The target is superoxide dismutase from Actinomycetes.

Target sequence: MKGANEAAEQLAQAREKGDNAAIVLLEKNLAFNLGGHANHSIWWKNLSPDGGDKPQGELASALDQQFGGFDKFRDQFSAAASAVQGSGWAWLGYDTLGKRLLTFQMYDQQSNVPFGTVPLLGLDVFEHAYYLQYKNVKADYIKAFWNVVNWPDVQARFAAAVSKTPGLIFP

Starting nanobody, numbered sequentially along the chain: QVQLVESGGGLVQAGGSLRLSCAASGFRMSPIMNAWYRQAPGKEREWVAAILLSDSGTKYADSVKGRFTISRDNAKNTVYLQMNSLKPEDTAVYYCYVTSVPPYWGQGTQVTVSA

Predicted complex (target, then binder):
Amino acid sequence: MKGANEAAEQLAQAREKGDNAAIVLLEKNLAFNLGGHANHSIWWKNLSPDGGDKPQGELASALDQQFGGFDKFRDQFSAAASAVQGSGWAWLGYDTLGKRLLTFQMYDQQSNVPFGTVPLLGLDVFEHAYYLQYKNVKADYIKAFWNVVNWPDVQARFAAAVSKTPGLIFP
Amino acid sequence: QVQLVESGGGLVQAGGSLRLSCAASGFRMSPIMNAWYRQAPGKEREWVAAILLSDSGTKYADSVKGRFTISRDNAKNTVYLQMNSLKPEDTAVYYCYVTSVPPYWGQGTQVTVSA
């Protein structure tokens, strides 16, 4: 939140001065910092040293129905993460408009998000997240992710997303 | 040769401090999550602290919150656990966990806190 609070303060100063060109840049910075805070707050809870294995309950059923099973979902999610160019995220989200699960890529901390989608499970694929000096580092990083997924957290987020009023988006 | 070496354990009086180190050689630590666990005699291994992708992404067990600090030095390929205000209940073997492929555990370092 510190970066977002700093951007908000700078916006107030720019408004007082009437500097509308600076405001556009500062609004982009605010979106990046708010997105970064939200993404990392979710991802922190998505991960557990005791994580891994597979989802259960309603989430598992939805993954089976919509993706043809957990393995196919994992392959689709992993491919999305692998294909992110530059810095971004792969997400499993709940599309509140279509009432379905979907995967998507997010660019930076805030871009390419399907409108009305509640994020459930994320994977940070910014270059600094997995960068080593050697090839195949990204593939190994994505494989390691599946060993630390906190499925109880993802299951709780799915249940909350399904229960929300249509058209509302909550963190 | 791939190694994960913990150090910094030892005997300390209650209220004292220790700094544990976990250095990886032969591989780069995965940036997803690095963690410290501990196992007291006769108990199951329990999670203590974790550090995620960035230094700002830290989690702590309630029993150590405010007393322990996990940090990471990417240049040294090392994760640290600063342990302050130690209590006899903190006595355990402390293990480093690294989310590599495959996941890897250190050999453990003994921490003993005397009353």
């Amino acid at each position: 939140m510190k970066g977002a609070n700093e951007a908000a303060e700078q916006l107030a100063q720019a408004r007082e001065k009437g500097d509308n060109a600076a405001i556009v840049l500062l609004e982009k910075n605010l979106a990046f910092n708010l997105g970064g805070h939200a993404n990392h707050s979710i991802w922190w809870k998505n991960l557990s040293p005791d994580g891994g294995d597979k989802p259960q309950g309603e989430l598992a059923s939805a993954l089976d129905q919509q993706f043809g099973g957990f393995d196919k979902f994992r392959d689709q999610f992993s491919a999305a993460a692998s294909a992110v160019q530059g810095s971004g995220w792969a997400w499993l989200g709940y599309d509140t408009l279509g009432k379905r699960l979907l995967t998507f890529q997010m660019y930076d901390q805030q871009s390419n998000v399907p409108f009305g989608t509640v994020p459930l499970l994320g994977l940070d694929v910014f270059e600094h997240a997995y960068y080593l000096q050697y090839k195949n580092v990204k593939a190994d990083y994505i494989k390691a992710f599946w060993n630390v997924v906190n499925w109880p957290d993802v299951q709780a987020r799915f249940a909350a997303a399904v229960s929300k009023t249509p058209g509302l988006i909550f963190p | 040769q791939v190694q994960l070496v913990e150090s910094g354990g030892g005997l300390v009086q209650a209220g004292g401090s220790l700094r544990l180190s976990c250095a990886a050689s032969g591989f780069r630590m995965s940036p997803i999550m690095n963690a410290w666990y501990r196992q007291a005699p006769g108990k199951e291994r329990e999670w203590v602290a974790a550090i995620l992708l960035s230094d700002s992404g830290t989690k702590y067990a309630d029993s150590v919150k405010g007393r322990f600090t996990i940090s990471r030095d990417n240049a040294k390929n090392t994760v640290y656990l600063q342990m302050n205000s130690l209590k006899p209940e903190d006595t355990a073997v402390y293990y480093c966990y690294v989310t590599s492929v495959p996941p890897y555990w250190g050999q453990g370092t003994q921490v003993t806190v005397s009353a």

Every structure and binding effect described here was predicted by computation, not measured.

The first trial, K59Y in the binder's CDR2, left predicted binding essentially unchanged. Neither the lysine nor the tyrosine version settled into a reliable pose on the target, so there were no contacts to compare. The starting design remained the running best.

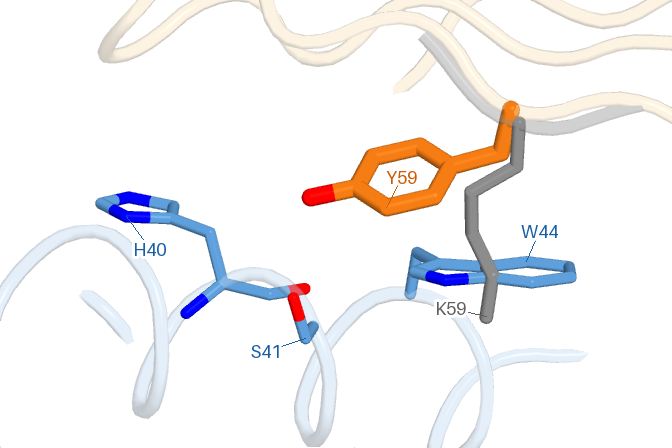
K59Y near target His40, Ser41 and Trp44, with the old binder laid onto the new pose (old side chain gray, new one orange, target residues blue). Throughout, dashed lines are the polar contacts of just the one model drawn; the text follows the consensus of the predictions, so the two can differ.

S30V in CDR1 gave a predicted gain. With serine, the binder's placement had been uncertain, whereas Val30 rested against target Tyr141. Replacing a small hydroxyl side chain with a hydrophobic one plausibly gave the loop a foothold on that aromatic ring. This variant became the running best.

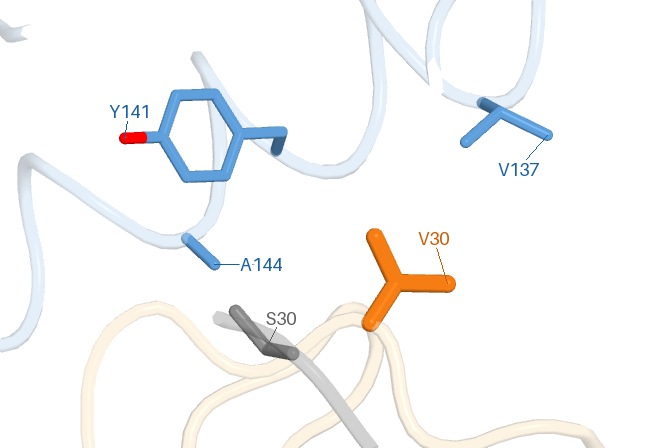
S30V with target Val137, Tyr141 and Ala144.

With T58Q in CDR2, computed binding stayed about level. Threonine and glutamine both only grazed target Trp44, so the longer side chain appeared to find nothing new. Binder Val101 also lost its contact with target Ala144. Thr58 was retained.

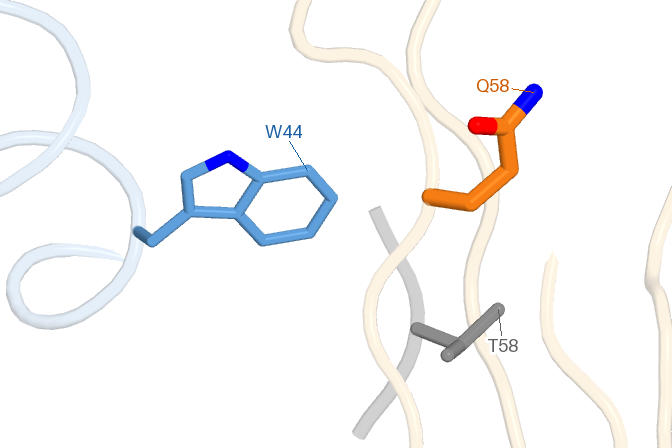
T58Q beside target Trp44.

I32F in CDR1 produced a large predicted gain. Ile32 had sat against target Trp43, Tyr141, Ala144, Phe145 and Val148, a largely hydrophobic patch. Phe32 lay against Asp140 and Ala144 instead, and the pose shifted. Binder Pro31 picked up target Val137 and Tyr141, and binder Leu53 reached target Leu47. Meanwhile, the binder's Val30 left Tyr141 and its Met33 left Leu47.

Since phenylalanine itself touched less of the patch, the benefit probably came from the rearrangement as a whole, which left Leu53 nestled among the aromatic residues. S30V/I32F became the running best.

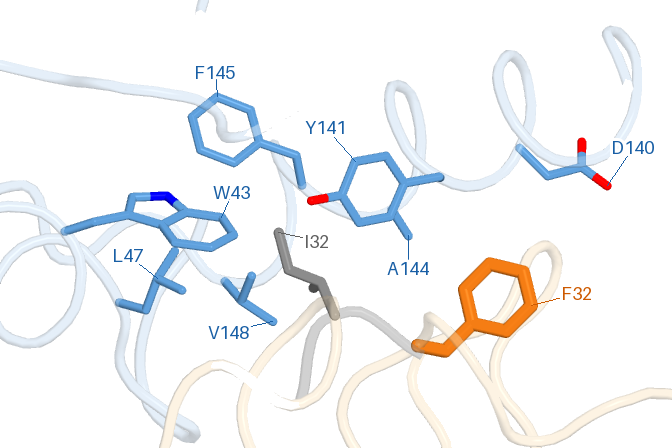
I32F with target Trp43, Leu47, Asp140, Tyr141, Ala144, Phe145 and Val148.

Computed binding fell sharply with S54I in CDR2. Ser54 had fitted against target Trp43 and Tyr141. Isoleucine kept both and added Ala129, but the binder moved. Its Phe32 traded target Asp140 for Trp43, Leu123 and Tyr141, and its Pro31 lost Tyr131 and Val137. The extra bulk seemed to disturb the wider fit, so Ser54 stayed.

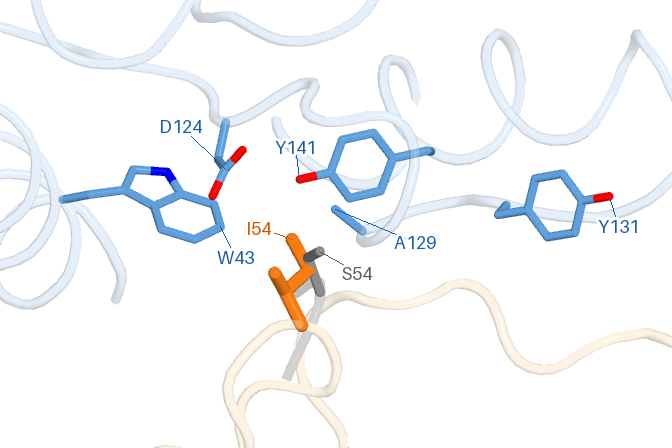
S54I with target Trp43, Asp124, Ala129, Tyr131 and Tyr141.

G57A, also in CDR2, made a much poorer predicted binder. Glycine had only brushed target Trp44, while alanine made firmer contact and the pose changed. Binder Phe32 gained target Tyr141 and Met33 regained Leu47, but binder Leu53 lost Leu47 and Phe145, and Pro31 lost Val137. The loop may have needed glycine's small size or backbone freedom, and the mutation was dropped.

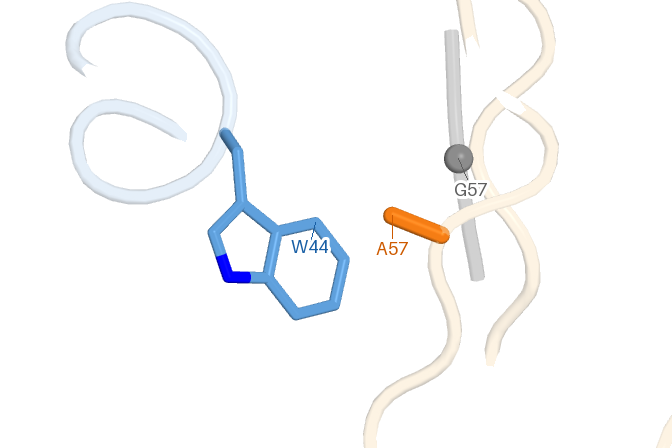
G57A beside target Trp44.

D55N in the same loop brought a large predicted loss. Asp55 had no consistent contact with the target, yet the asparagine variant could not be placed reliably. The contacts did not explain this, although the negative charge or a role in shaping the loop might have mattered. Asp55 was kept.

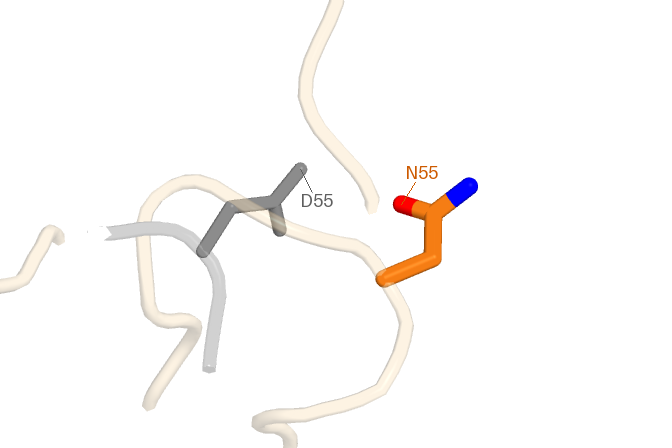
D55N, with the variant laid onto the earlier design's pose and no target residue close enough to draw.

K59W was predicted to impair binding severely. In the running best, Lys59 hydrogen-bonded to the backbone of target Trp44 and Leu47 and also lay against Trp44. With tryptophan, no dependable pose remained. Lysine's flexible chain and terminal amine suit backbone carbonyls, and a rigid ring probably could not reach them in the same way. The earlier neutral result for K59Y came from a design with no settled interface to lose. Lys59 stayed.

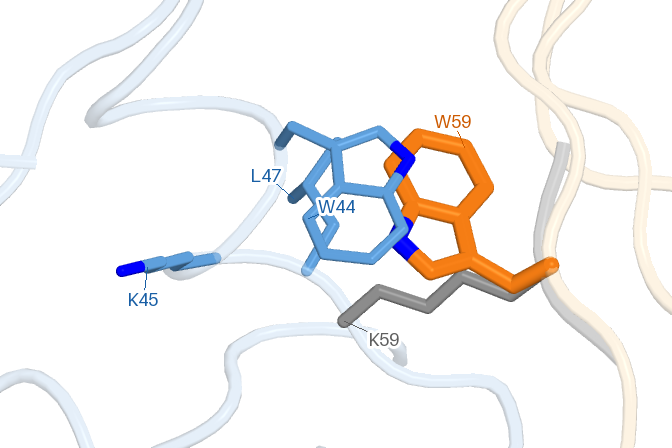
K59W near target Trp44, Lys45 and Leu47, with the variant laid onto the earlier design's pose.

For A50P in CDR2, computed binding went down steeply. Ala50 had touched Pro49 in a target loop, and the proline variant had no well-defined pose. Proline restricts the backbone and lacks an amide hydrogen, so it may have distorted the strand leading into CDR2. Alanine was retained.

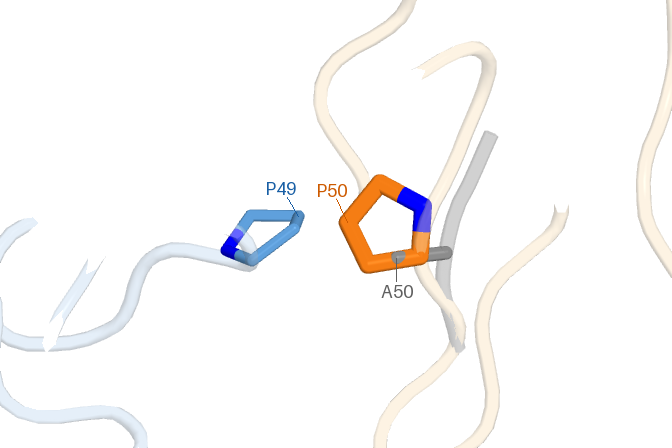
A50P beside target Pro49, with the variant laid onto the earlier design's pose.

F32G caused a large predicted loss. The phenylalanine ring had covered target Asp140 and Ala144, and without it the binder's position became uncertain. Glycine offers no side chain and loosens the backbone, either of which could explain why it fared badly where isoleucine and phenylalanine had both supported a pose. The running best kept Phe32.

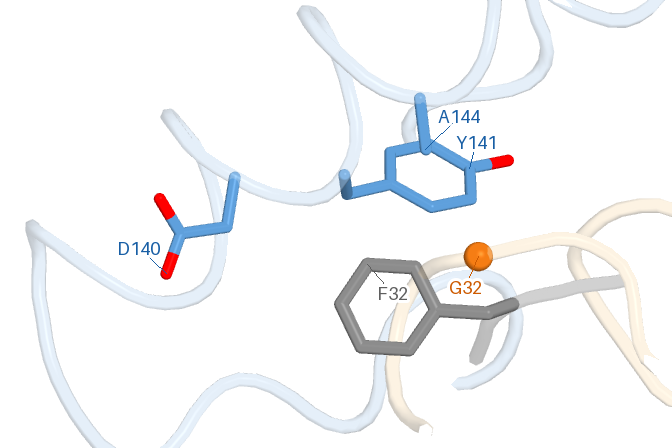
F32G with target Asp140, Tyr141 and Ala144.

V101H in CDR3 made little difference to predicted binding. Valine had contacted target Asp140, Lys143 and Ala144. Histidine kept the charged pair and lost Ala144, while binder Phe32 gained target Tyr141. This fairly polar part of the target helix apparently accommodated either side chain, and Val101 was left in place.

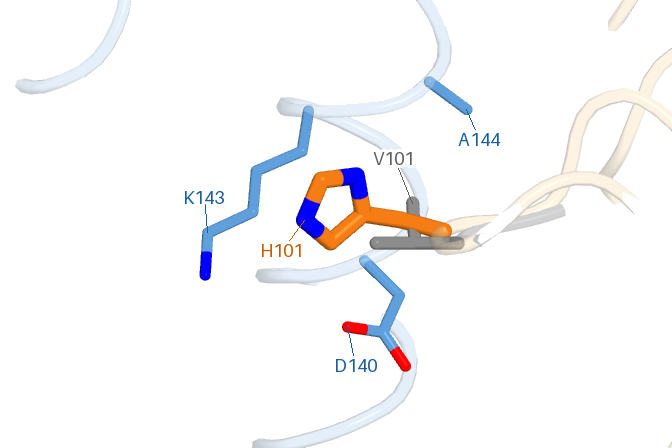
V101H with target Asp140, Lys143 and Ala144.

The S54K variant was a far poorer predicted binder. Serine's contacts with target Trp43 and Tyr141 gave way to an unresolved pose. As with isoleucine, the likely problem was a larger side chain in a tight space, here with the added cost of burying a charge. The mutation was discarded.

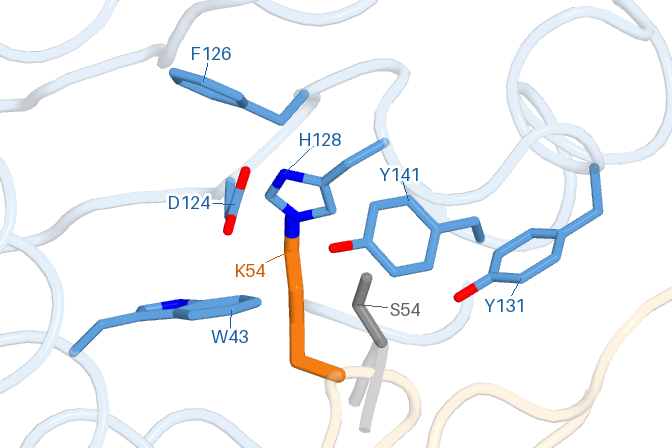
S54K near target Trp43, Asp124, Phe126, His128, Tyr131 and Tyr141, with the variant laid onto the earlier design's pose.

G57R sent computed binding far down. Glycine had sat just within reach of target Trp44, and the arginine variant found no convincing placement. Together with the alanine result, this suggested that the position had little tolerance for a side chain, short or long. Gly57 remained.

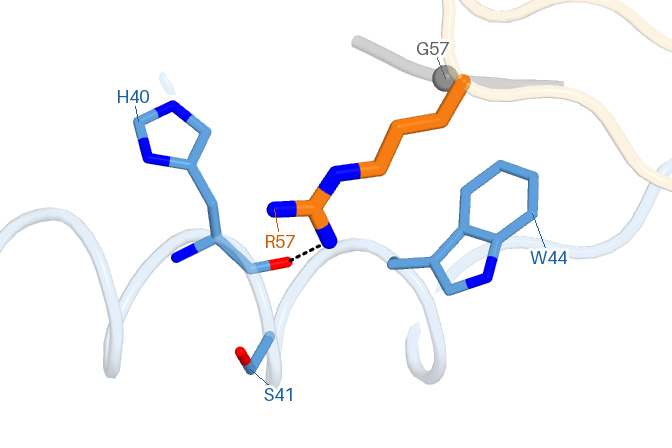
G57R with target His40, Ser41 and Trp44.

L53T in CDR2 was predicted to impair binding greatly. Leu53 had filled the patch formed by target Trp43, Leu47, Tyr141, Phe145 and Val148, whereas threonine left the binder without a trustworthy pose. A shorter, more polar side chain would be expected to fill this greasy site poorly. Leucine was kept.

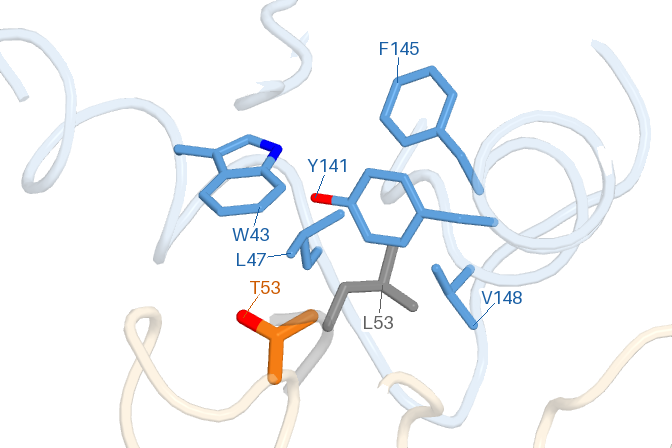
L53T near target Trp43, Leu47, Tyr141, Phe145 and Val148, with the variant laid onto the earlier design's pose.

S54V resulted in a large predicted loss. Valine held on to target Trp43 but lost serine's contact with Tyr141, and the pose shifted. Binder Phe32 moved onto target Trp43, Leu47 and Leu123, while binder Pro31 came away from Tyr131, Val137 and Tyr141. Even a modest increase in size seemed too much, though every replacement tried here also removed serine's hydroxyl. Ser54 stayed.

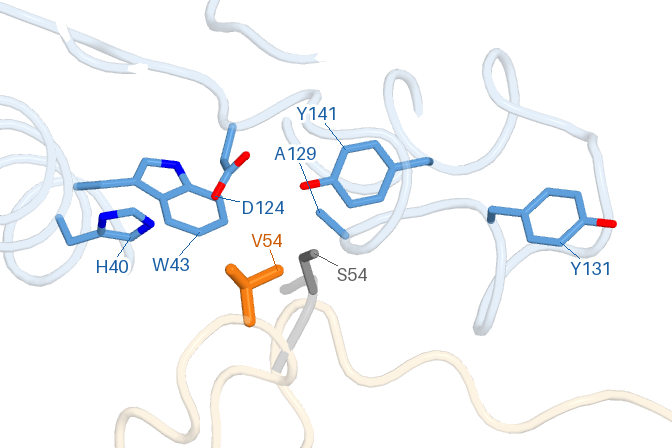
S54V with target His40, Trp43, Asp124, Ala129, Tyr131 and Tyr141.

With L53V, computed binding dropped heavily. Valine made no lasting target contact, and in the altered pose binder Phe32 took over Trp43, Tyr141 and Phe145 from leucine while losing Asp140. Binder Pro31 lost target Val137, and the binder's framework Trp47 lost its hydrogen bond to target Asp50. Valine is hydrophobic but shaped like threonine, so the two results suggested that leucine's reach and shape mattered beyond hydrophobicity alone. The mutation was not kept.

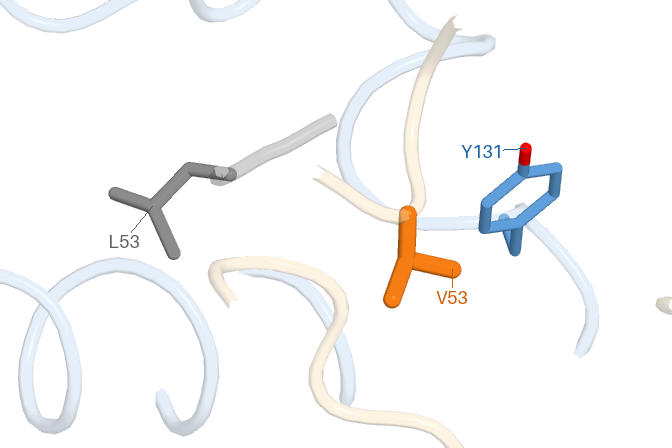
L53V near target Tyr131, with the old binder laid onto the new pose.

The best design overall was S30V/I32F, a far better predicted binder than the start, with a confidently modelled interface.

Final sequence: QVQLVESGGGLVQAGGSLRLSCAASGFRMVPFMNAWYRQAPGKEREWVAAILLSDSGTKYADSVKGRFTISRDNAKNTVYLQMNSLKPEDTAVYYCYVTSVPPYWGQGTQVTVSA

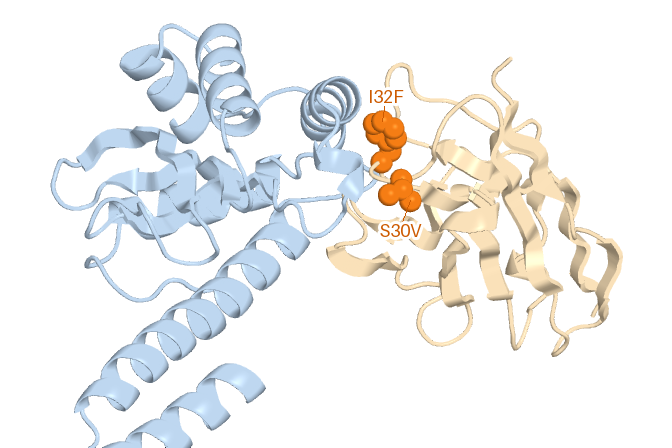
The whole final complex, with the target pale blue, the binder pale orange and the side chains that differ from the start as orange spheres.

For this target, the predictions favored a leucine at binder position 53, reaching into the hydrophobic patch of Trp43, Leu47, Tyr141, Phe145 and Val148. They also favored an aromatic ring at 32 over target Asp140 and Ala144, with binder Pro31 against target Tyr131, Val137 and Tyr141. Valine at 30 helped early, but whether it was still needed alongside Phe32 went untested.

Around Leu53, the predictions preferred a small serine at 54, aspartate at 55, glycine at 57 and lysine at 59 to bond with the target backbone at Trp44 and Leu47. The target's Pro49 loop was met by binder Met33 and Ala50 and by hydrogen bonds from framework Tyr37 and Trp47. Binder positions 58 and 101 each tolerated the polar replacement tried.

The changes the predictions argued against were shortening 53, enlarging 54 or 57, removing the side chain at 32, neutralizing 55, and placing proline at 50 or tryptophan at 59. A new local contact was a poor guide to predicted binding when it pulled the rest of the interface out of place.